# Side-chain swaps in a minibinder against a bacterial HotDog ACOT-type domain-containing protein

Target sequence: MNFHTRKWIKPEDLNPNGSLFGGSLLKWIDEEAAIYAIIQLGNQRVVTKFISEINFVSSARTGDIIEMGITATEFGRTSITLTCHVRNKITRKSILTIDKMVFVNMGPDGVPAPHGKTEITYIKDQFKDEEDSEV

Starting 90-residue minibinder: QSITAPFDPDAPYQTFVMELEGPANLFRSPDPEFREKLPEKLDKAFDIINKAFDELEKASPEEKKKIFEKAAKDAEKAFEEVQKLADELQ

Predicted structure:
């Protein structure tokens, strides 16, 4: 799994009890996962359907640097299922994993639509092609 | 419902496992009330889990199972409130 995103944990990222595992972490994860799904499906009309099997493993604290990896595990007809892993960058200690994040591909009419994808498009290759075409 | 695995005394860590079936877009919902309230409800559930991690770190081996099982039950109840909010605001 590639870990593409990092965050330095600051006091404002913590809830009043000094823990990161608040809604701020899941909000960050959902946003990053939605971006991943949009890129994989080639469609900005992607909605989060549900998050299942959120595994709380350990805490993060002020001053920690954390990293997040996201990857697709399943392609449905109108959906994509992702997995997420958040860990301490320095110690490699797992903080939270999510086994299933399901996103639905939406047509222009607001109804679920087939996306035609069956396998992962590697972002590294896509990024190189876009840079070449833009410049 | 019974997603958190039983206490495992041989595991180096204990893990709490929860589910959330949310409305479309969850934290990116067009409903500003949902975008603001969902993180607040999740904070309650997360506080229970984080306190449990702190307690487990300090606990004697004899007390770890009780601490874990109570925290898992309490966190599940708090997550049910998160799920109710997600259901109400769809």
């Amino acid at each position: 799994m590639n870990f593409h995103t990092r965050k330095w944990i600051k006091p404002e990222d913590l809830n009043p009890n000094g823990s990161l595992f608040g809604g701020s972490l899941l909000k960050w994860i959902d946003e990053e996962a939605a971006i991943y799904a949009i890129i994989q499906l080639g469609n900005q009309r992607v909605v989060t359907k549900f998050i299942s099997e959120i595994n709380f493993v350990s805490s993060a604290r002020t001053g920690d640097i954390i990293e997040m990896g996201i990857t697709a595990t399943e392609f449905g007809r109108t959906s994509i299922t992702l997995t997420c892993h958040v860990r301490n960058k320095i110690t490699r200690k797992s903080i939270l994993t999510i086994d299933k994040m399901v996103f639905v591909n939406m047509g222009p009419d607001g109804v679920p639509a087939p996306h035609g994808k069956t396998e992962i498009t590697y972002i590294k290759d896509q990024f190189k092609d876009e840079e070449d075409s833009e410049v | 419902q019974s997603i958190t695995a039983p206490f495992d005394p041989d595991a180096p860590y204990q893990t709490f496992v929860m589910e959330l079936e949310g409305p479309a877009n969850l934290f990116r919902s067009p409903d500003p009330e949902f975008r603001e309230k969902l993180p607040e409800k999740l904070d309650k559930a997360f506080d229970i889990i984080n306190k449990a991690f702190d307690e487990l770190e300090k606990a004697s081996p004899e007390e770890k199972k009780k601490i874990f099982e109570k925290a898992a039950k309490d966190a599940e109840k708090a997550f049910e409130e998160v799920q109710k909010l997600a259901d109400e605001l769809q």

The site on this HotDog ACOT-type protein includes an exposed strand edge, where target Ile54 and Phe56 pair with a short binder strand. The binder's first helix covers target Phe21, Gly22, Gly23, Leu26 and Phe56. Around this largely nonpolar patch lie the target's charged Lys27, Asp30, Glu53 and Arg61.

Every structure and effect described here is computed rather than measured. Each variant is built on and compared with the baseline, the best design up to that point. Residues belong to the binder unless assigned to the target.

## Variant 1: Phe16Ile, Glu19Tyr

Strand residue Phe16 pairs its backbone with target Phe56, while loop residue Glu19 lies against target Ser52, near the like-charged Glu53. With both swapped, computed binding goes down. Tyr19 reaches target Phe50, but Ile16 loses the backbone hydrogen bond, which may outweigh any relief of charge repulsion.

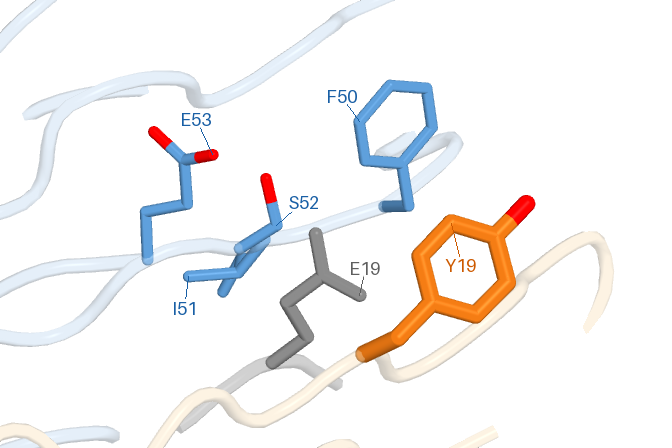
Glu19Tyr near target Phe50, Ser52 and Glu53, with the old side chain gray, the new one orange and target residues blue. Here and below, any dashes link polar atoms that lie close in one sampled model; the text follows the consensus of the predictions, so the two can differ.

## Variant 2: Thr15Asp, Asn25Lys, Asn50Val

In the loops, Thr15 touches target Asn55 and Asn25 pairs with the target Thr48 backbone; helical Asn50 hydrogen-bonds to target Ser19. The variant is a poorer predicted binder. Packing persists, but Lys25 and Val50 lack those hydrogen bonds, a plausible cost.

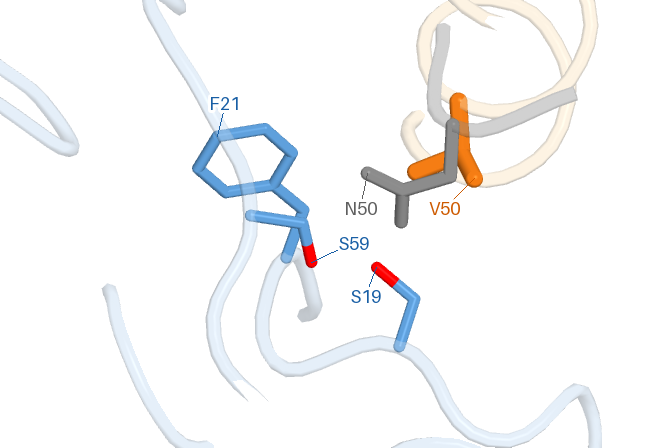
Asn50Val beside target Ser19, Phe21 and Ser59.

## Variant 3: Arg28Lys, Phe46Leu, Asp47Phe

Loop residue Arg28 forms a salt bridge with target Asp30. On the helix, Phe46 covers the nonpolar patch and Asp47 hydrogen-bonds to target Asn15 and Asn17. These swaps are predicted to be tolerated, without gain. Phe47 gives up its hydrogen bonds, but Lys28 keeps the bridge and Leu46 the packing, which may suffice.

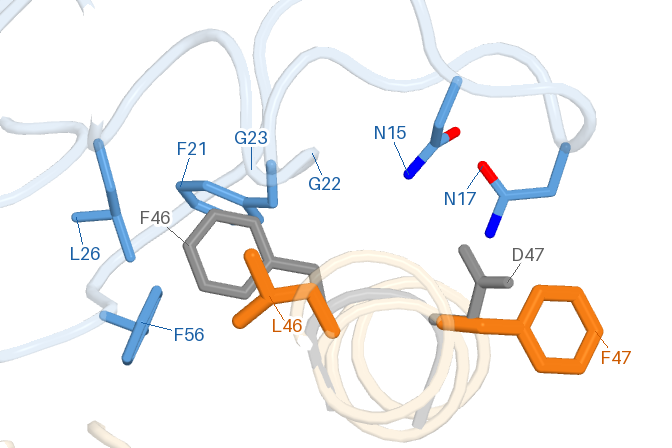
Phe46Leu and Asp47Phe with target Asn15, Asn17, Phe21 and Phe56.

## Variant 4: Leu20Val, Arg28Asn, Asp47Gln

Loop residue Leu20 pairs with the target Ile51 backbone, while Arg28 and Asp47 make the polar contacts just described. Computed binding stays about level. Val20 preserves the pairing, but Asn28 and Gln47 only graze the target, suggesting that those polar contacts are dispensable in the starting design.

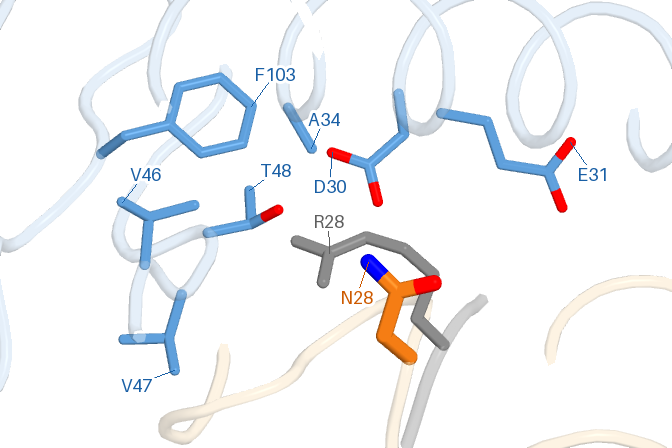
Arg28Asn near target Asp30, Glu31 and Thr48.

## Variant 5: Val17Thr, Glu19Lys, Ala24Pro

Strand residue Val17 rests on target Glu53 and Asn55, Glu19 sits near that same glutamate, and loop residue Ala24 touches target Val47. The variant comes out far ahead in the prediction and becomes the baseline. Thr17 adds a hydrogen bond to target Asn55, whereas Lys19 and Pro24 make only light contact. The new hydroxyl, removal of charge repulsion and a stiffer loop could each contribute.

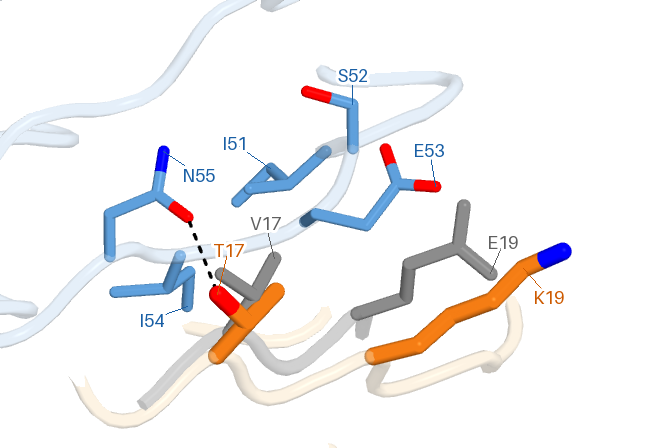
Val17Thr and Glu19Lys along target Ile51 to Asn55.

## Variant 6: Phe27Tyr, Asp43Glu, Glu57Met

Loop residue Phe27 contacts target Leu26, Asp30 and Ile51. On the helix, Asp43 hydrogen-bonds to the target Gly22 and Gly23 backbone, and Glu57 forms a salt bridge with target Arg61. The combination is predicted to be damaging. Contacts with target Ile51 and Gly22 disappear at the swapped positions, as does the bridge; any of these losses could matter.

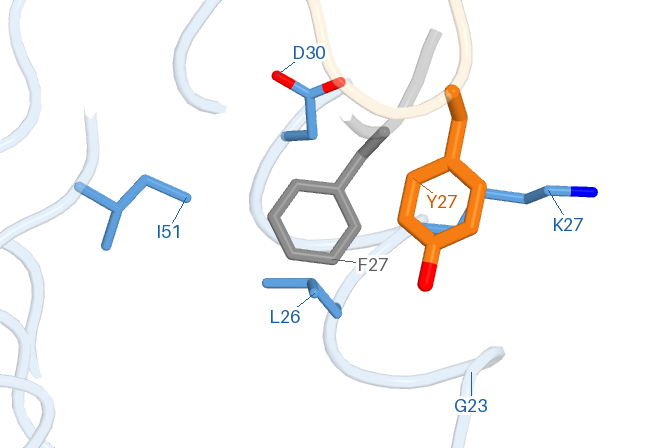
Phe27Tyr among target Leu26, Lys27, Asp30 and Ile51.

## Variant 7: Phe16Trp, Thr17Leu

Phe16 pairs with target Phe56, and Thr17 hydrogen-bonds to target Asn55. Computed binding goes down sharply. Trp16 maintains the pairing, but Leu17 cannot make the side-chain hydrogen bond. Lost polarity is a likely factor, though tryptophan's bulk may also count.

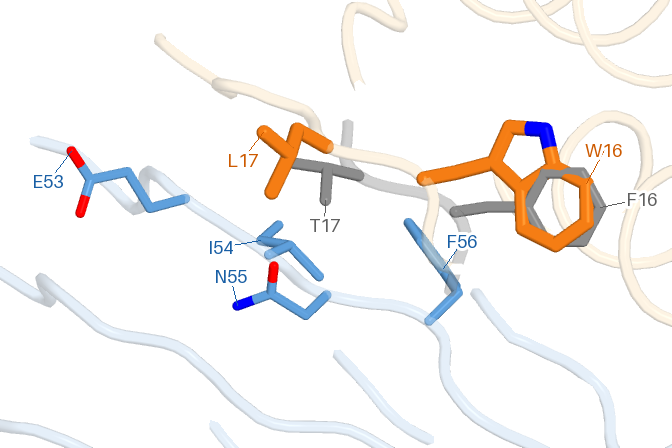
Phe16Trp and Thr17Leu opposite target Glu53 to Phe56.

## Variant 8: Asn50Arg, Lys51Gln

Asn50 now touches target Ser19 and Ser59 and hydrogen-bonds to the target Leu20 backbone; Lys51 touches target Asn17. The prediction is essentially unchanged, and the baseline stays. Gln51 loses contact while Arg50 bonds to the target Asn17 backbone instead, perhaps an even exchange.

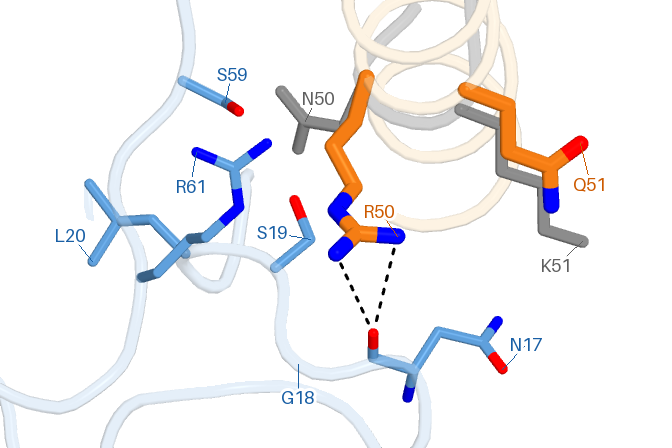
Asn50Arg and Lys51Gln near target Asn17, Ser19, Leu20 and Ser59.

## Variant 9: Ala5Gly, Tyr13His, Asn50Gln

In the N-terminal loop, Ala5 has no stable target contact and Tyr13 rests on target Val57; Asn50 sits as above. The variant comes out about even in the prediction and is not kept. His13 makes only glancing contact and Gln50 retains the serine packing without the hydrogen bond, suggesting some latitude here.

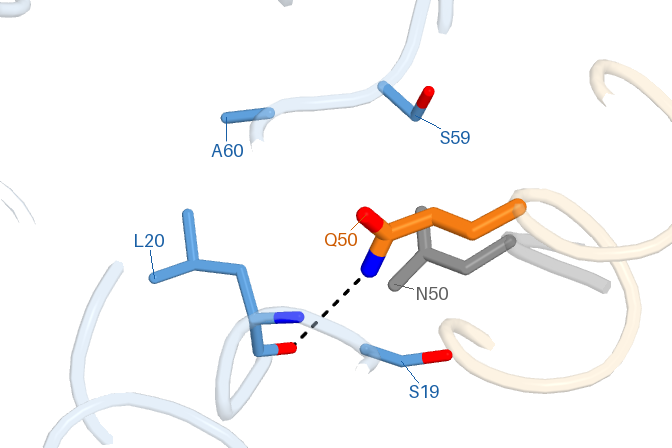
Asn50Gln beside target Ser19, Leu20 and Ser59.

## Variant 10: Thr17Lys, Phe53Tyr

Thr17 hydrogen-bonds to target Asn55, and helical Phe53 lies across target Phe56, Val57 and Ser58. Swapping both gives a poorer predicted binder. Lys17 gains a salt bridge to target Glu53 and Tyr53 bonds to the target backbone. These may not repay the loss of threonine's bond and the cost of stripping water from new polar groups.

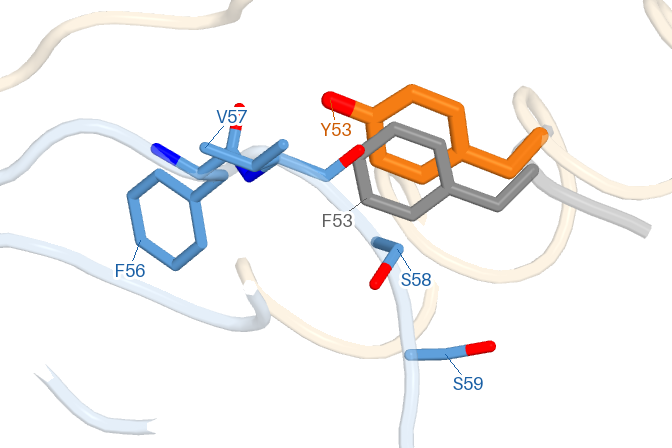
Phe53Tyr against target Phe56 to Ser59.

## Variant 11: Phe27Met, Asp43Glu, Phe46Tyr

Phe27 and Phe46 both touch target Leu26, and Asp43 bonds to the target's glycine pair. This set falls behind in the prediction. Met27 loses target Ile51, Tyr46 loses target Leu26, and Glu43 bonds to target Asn15 instead. The original side chains probably fit this surface more closely.

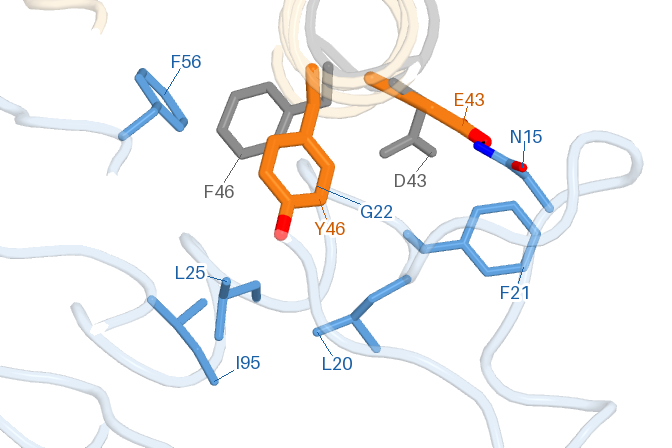
Phe46Tyr and Asp43Glu with target Asn15, Phe21, Gly22 and Phe56.

## Variant 12: Lys19Glu, Arg28Lys, Glu57Asn

Lys19 grazes target Glu53, Arg28 engages target Asp30 and Thr48, and Glu57 pairs with target Arg61. Together the swaps are predicted to be severely damaging. Glu19 restores negative charge near target Glu53, Lys28 keeps only its salt bridge, and Asn57 loses contact. Since variant 3 tolerates Lys28, the other two swaps are likelier causes.

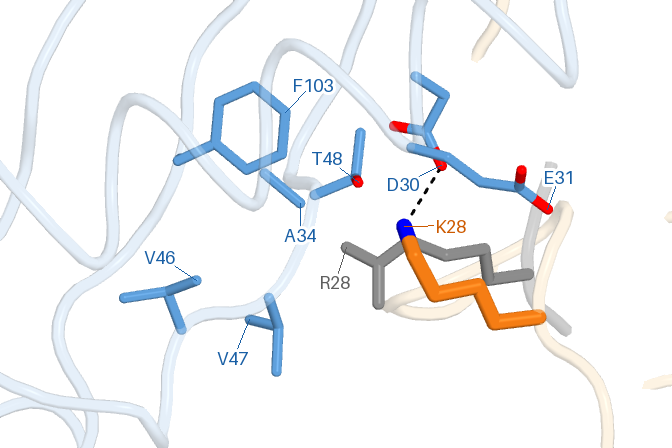
Arg28Lys near target Asp30, Glu31 and Thr48.

## Variant 13: Met18Leu, Arg28Leu, Leu42Met

Strand residue Met18 pairs with target Ile54, Arg28 bridges to target Asp30, and helical Leu42 covers target Gly23 and Leu26. Computed binding drops. Leu18 preserves its contacts, but Met42 loses target Gly23 and Leu28 lies against target Asp30 and Glu31. A greasy side chain may suit these acids less than the lysine or asparagine tolerated earlier.

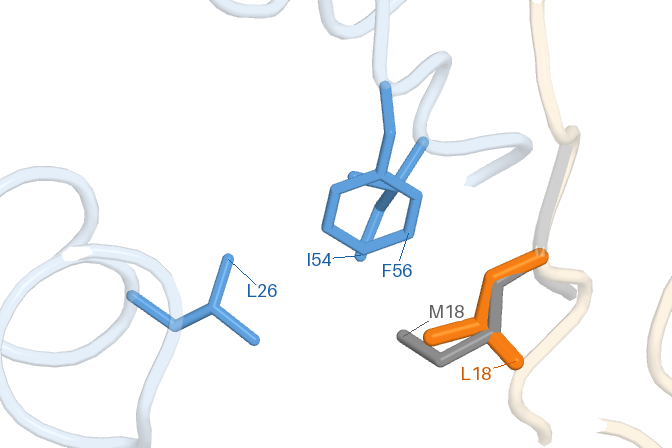
Met18Leu with target Leu26, Ile54 and Phe56.

## Variant 14: Glu57Met, Phe79Tyr

Glu57 pairs with target Arg61; Phe79, in the second helix, has no stable target contact. The result is a poorer predicted binder. Neither new residue engages the target, pointing to the lost salt bridge, although Tyr79 could disturb the binder's fold.

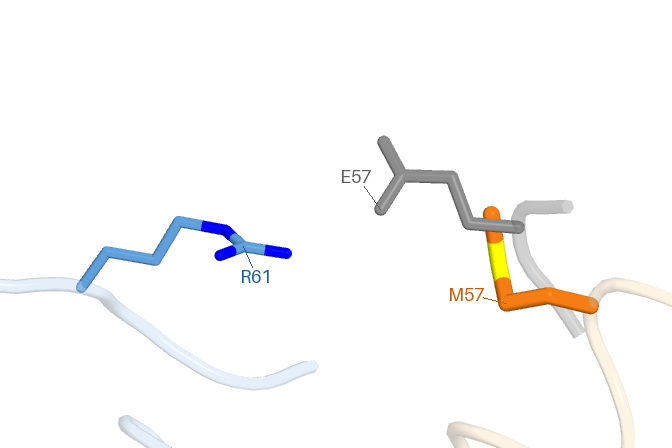
Glu57Met and target Arg61.

## Variant 15: Pro39Asp, Ala45Val

In the first helix, Pro39 brushes target Gly23 and Ala45 makes no lasting target contact. Computed binding goes up, and both swaps enter the baseline. Asp39 settles against target Gly23 and forms a salt bridge with target Lys27, a likely source of the gain. Val45 remains off the interface but could act indirectly.

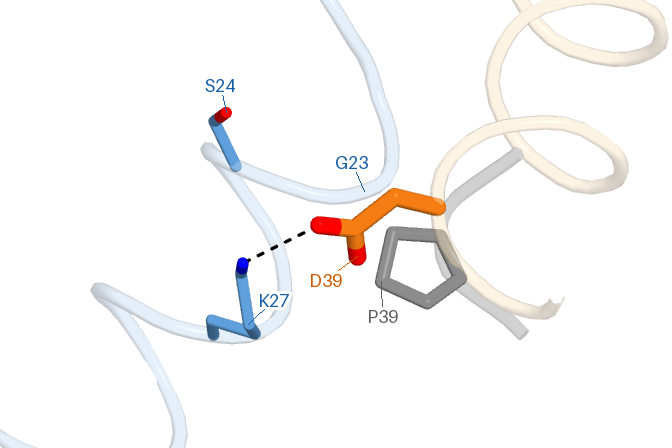
Pro39Asp beside target Gly23, Ser24 and Lys27.

## Variant 16: Ile3Phe, Tyr13His, Asn50Gln

Loop residue Ile3 has no stable target contact, Tyr13 touches target Val57, and Asn50 now only rests against target Ser19 and Ser59. The variant comes out ahead in the prediction and becomes the baseline. Phe3 stays off the interface, His13 keeps its contact, and Gln50 hydrogen-bonds to the target Leu20 backbone. That bond may help, but His13 and Gln50 bring no gain in variant 9, so context or Phe3 may matter.

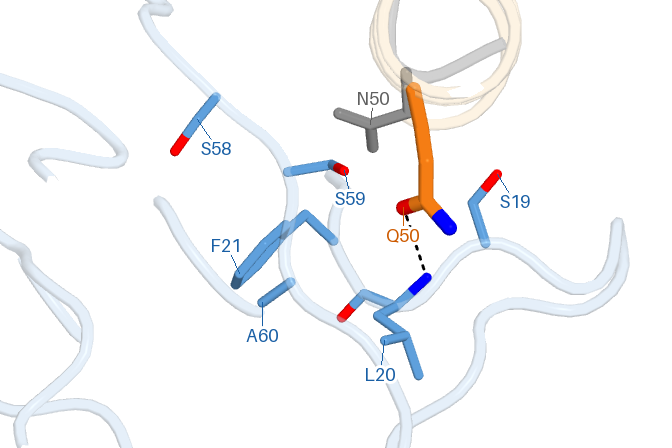
Asn50Gln among target Ser19, Leu20, Phe21 and Ser59.

## Variant 17: Leu26Phe, Gln50Asp

The binder's loop residue Leu26 lacks stable target contact, while Gln50 bonds to the target Leu20 backbone. This pair is predicted to be damaging. Phe26 gains no contact, and Asp50 bonds to target Ser19 and Ser59 instead. A short, charged side chain may fit this position less well.

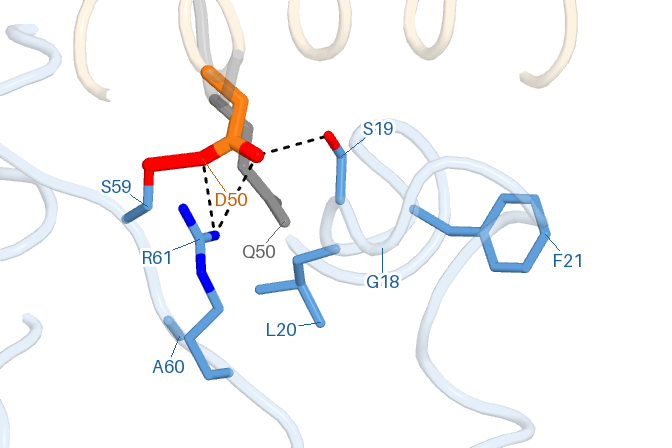
Gln50Asp near target Ser19, Leu20 and Ser59.

## The final design and what the target favors

Variant 16 is the best design overall: QSFTAPFDPDAPHQTFTMKLEGPPNLFRSPDPEFREKLDEKLDKVFDIIQKAFDELEKASPEEKKKIFEKAAKDAEKAFEEVQKLADELQ

It carries Ile3Phe, Tyr13His, Val17Thr, Glu19Lys, Ala24Pro, Pro39Asp, Ala45Val and Asn50Gln. It is a far better predicted binder than the start, with a confidently modelled interface.

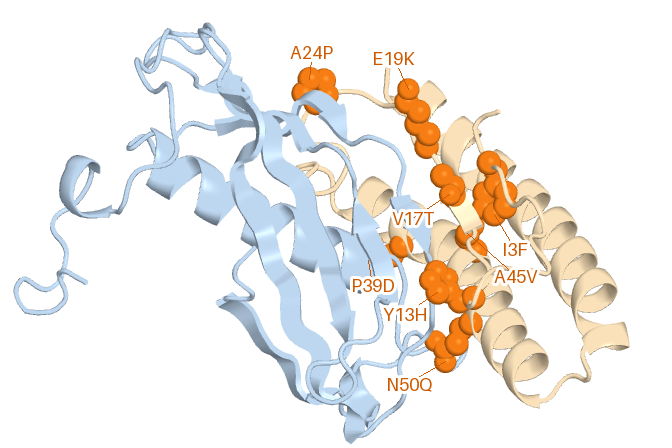
The final complex, with the target pale blue, the binder pale orange and side chains that differ from the start as orange spheres.

The predictions favor backbone pairing from Phe16 and Met18 to the target's strand edge, with nonpolar Phe27, Leu42, Phe46, Ile49 and Phe53 covering the surface around target Leu26 and Phe56. Along that edge, they favor a small hydrogen-bonding residue at binder position 17 and lysine over glutamate at 19. On the helix, they favor acids at 39 and 57 facing target Lys27 and Arg61, a short aspartate at 43 against the glycine backbone, and a hydrogen-bond donor such as glutamine at 50.

The predictions argue against leucine or lysine at 17, a hydrophobic residue at 28, glutamate at 43, removal of the acid at 57, and tyrosine in place of Phe27, Phe46 or Phe53. Because every variant combines swaps, each single-position preference remains an inference.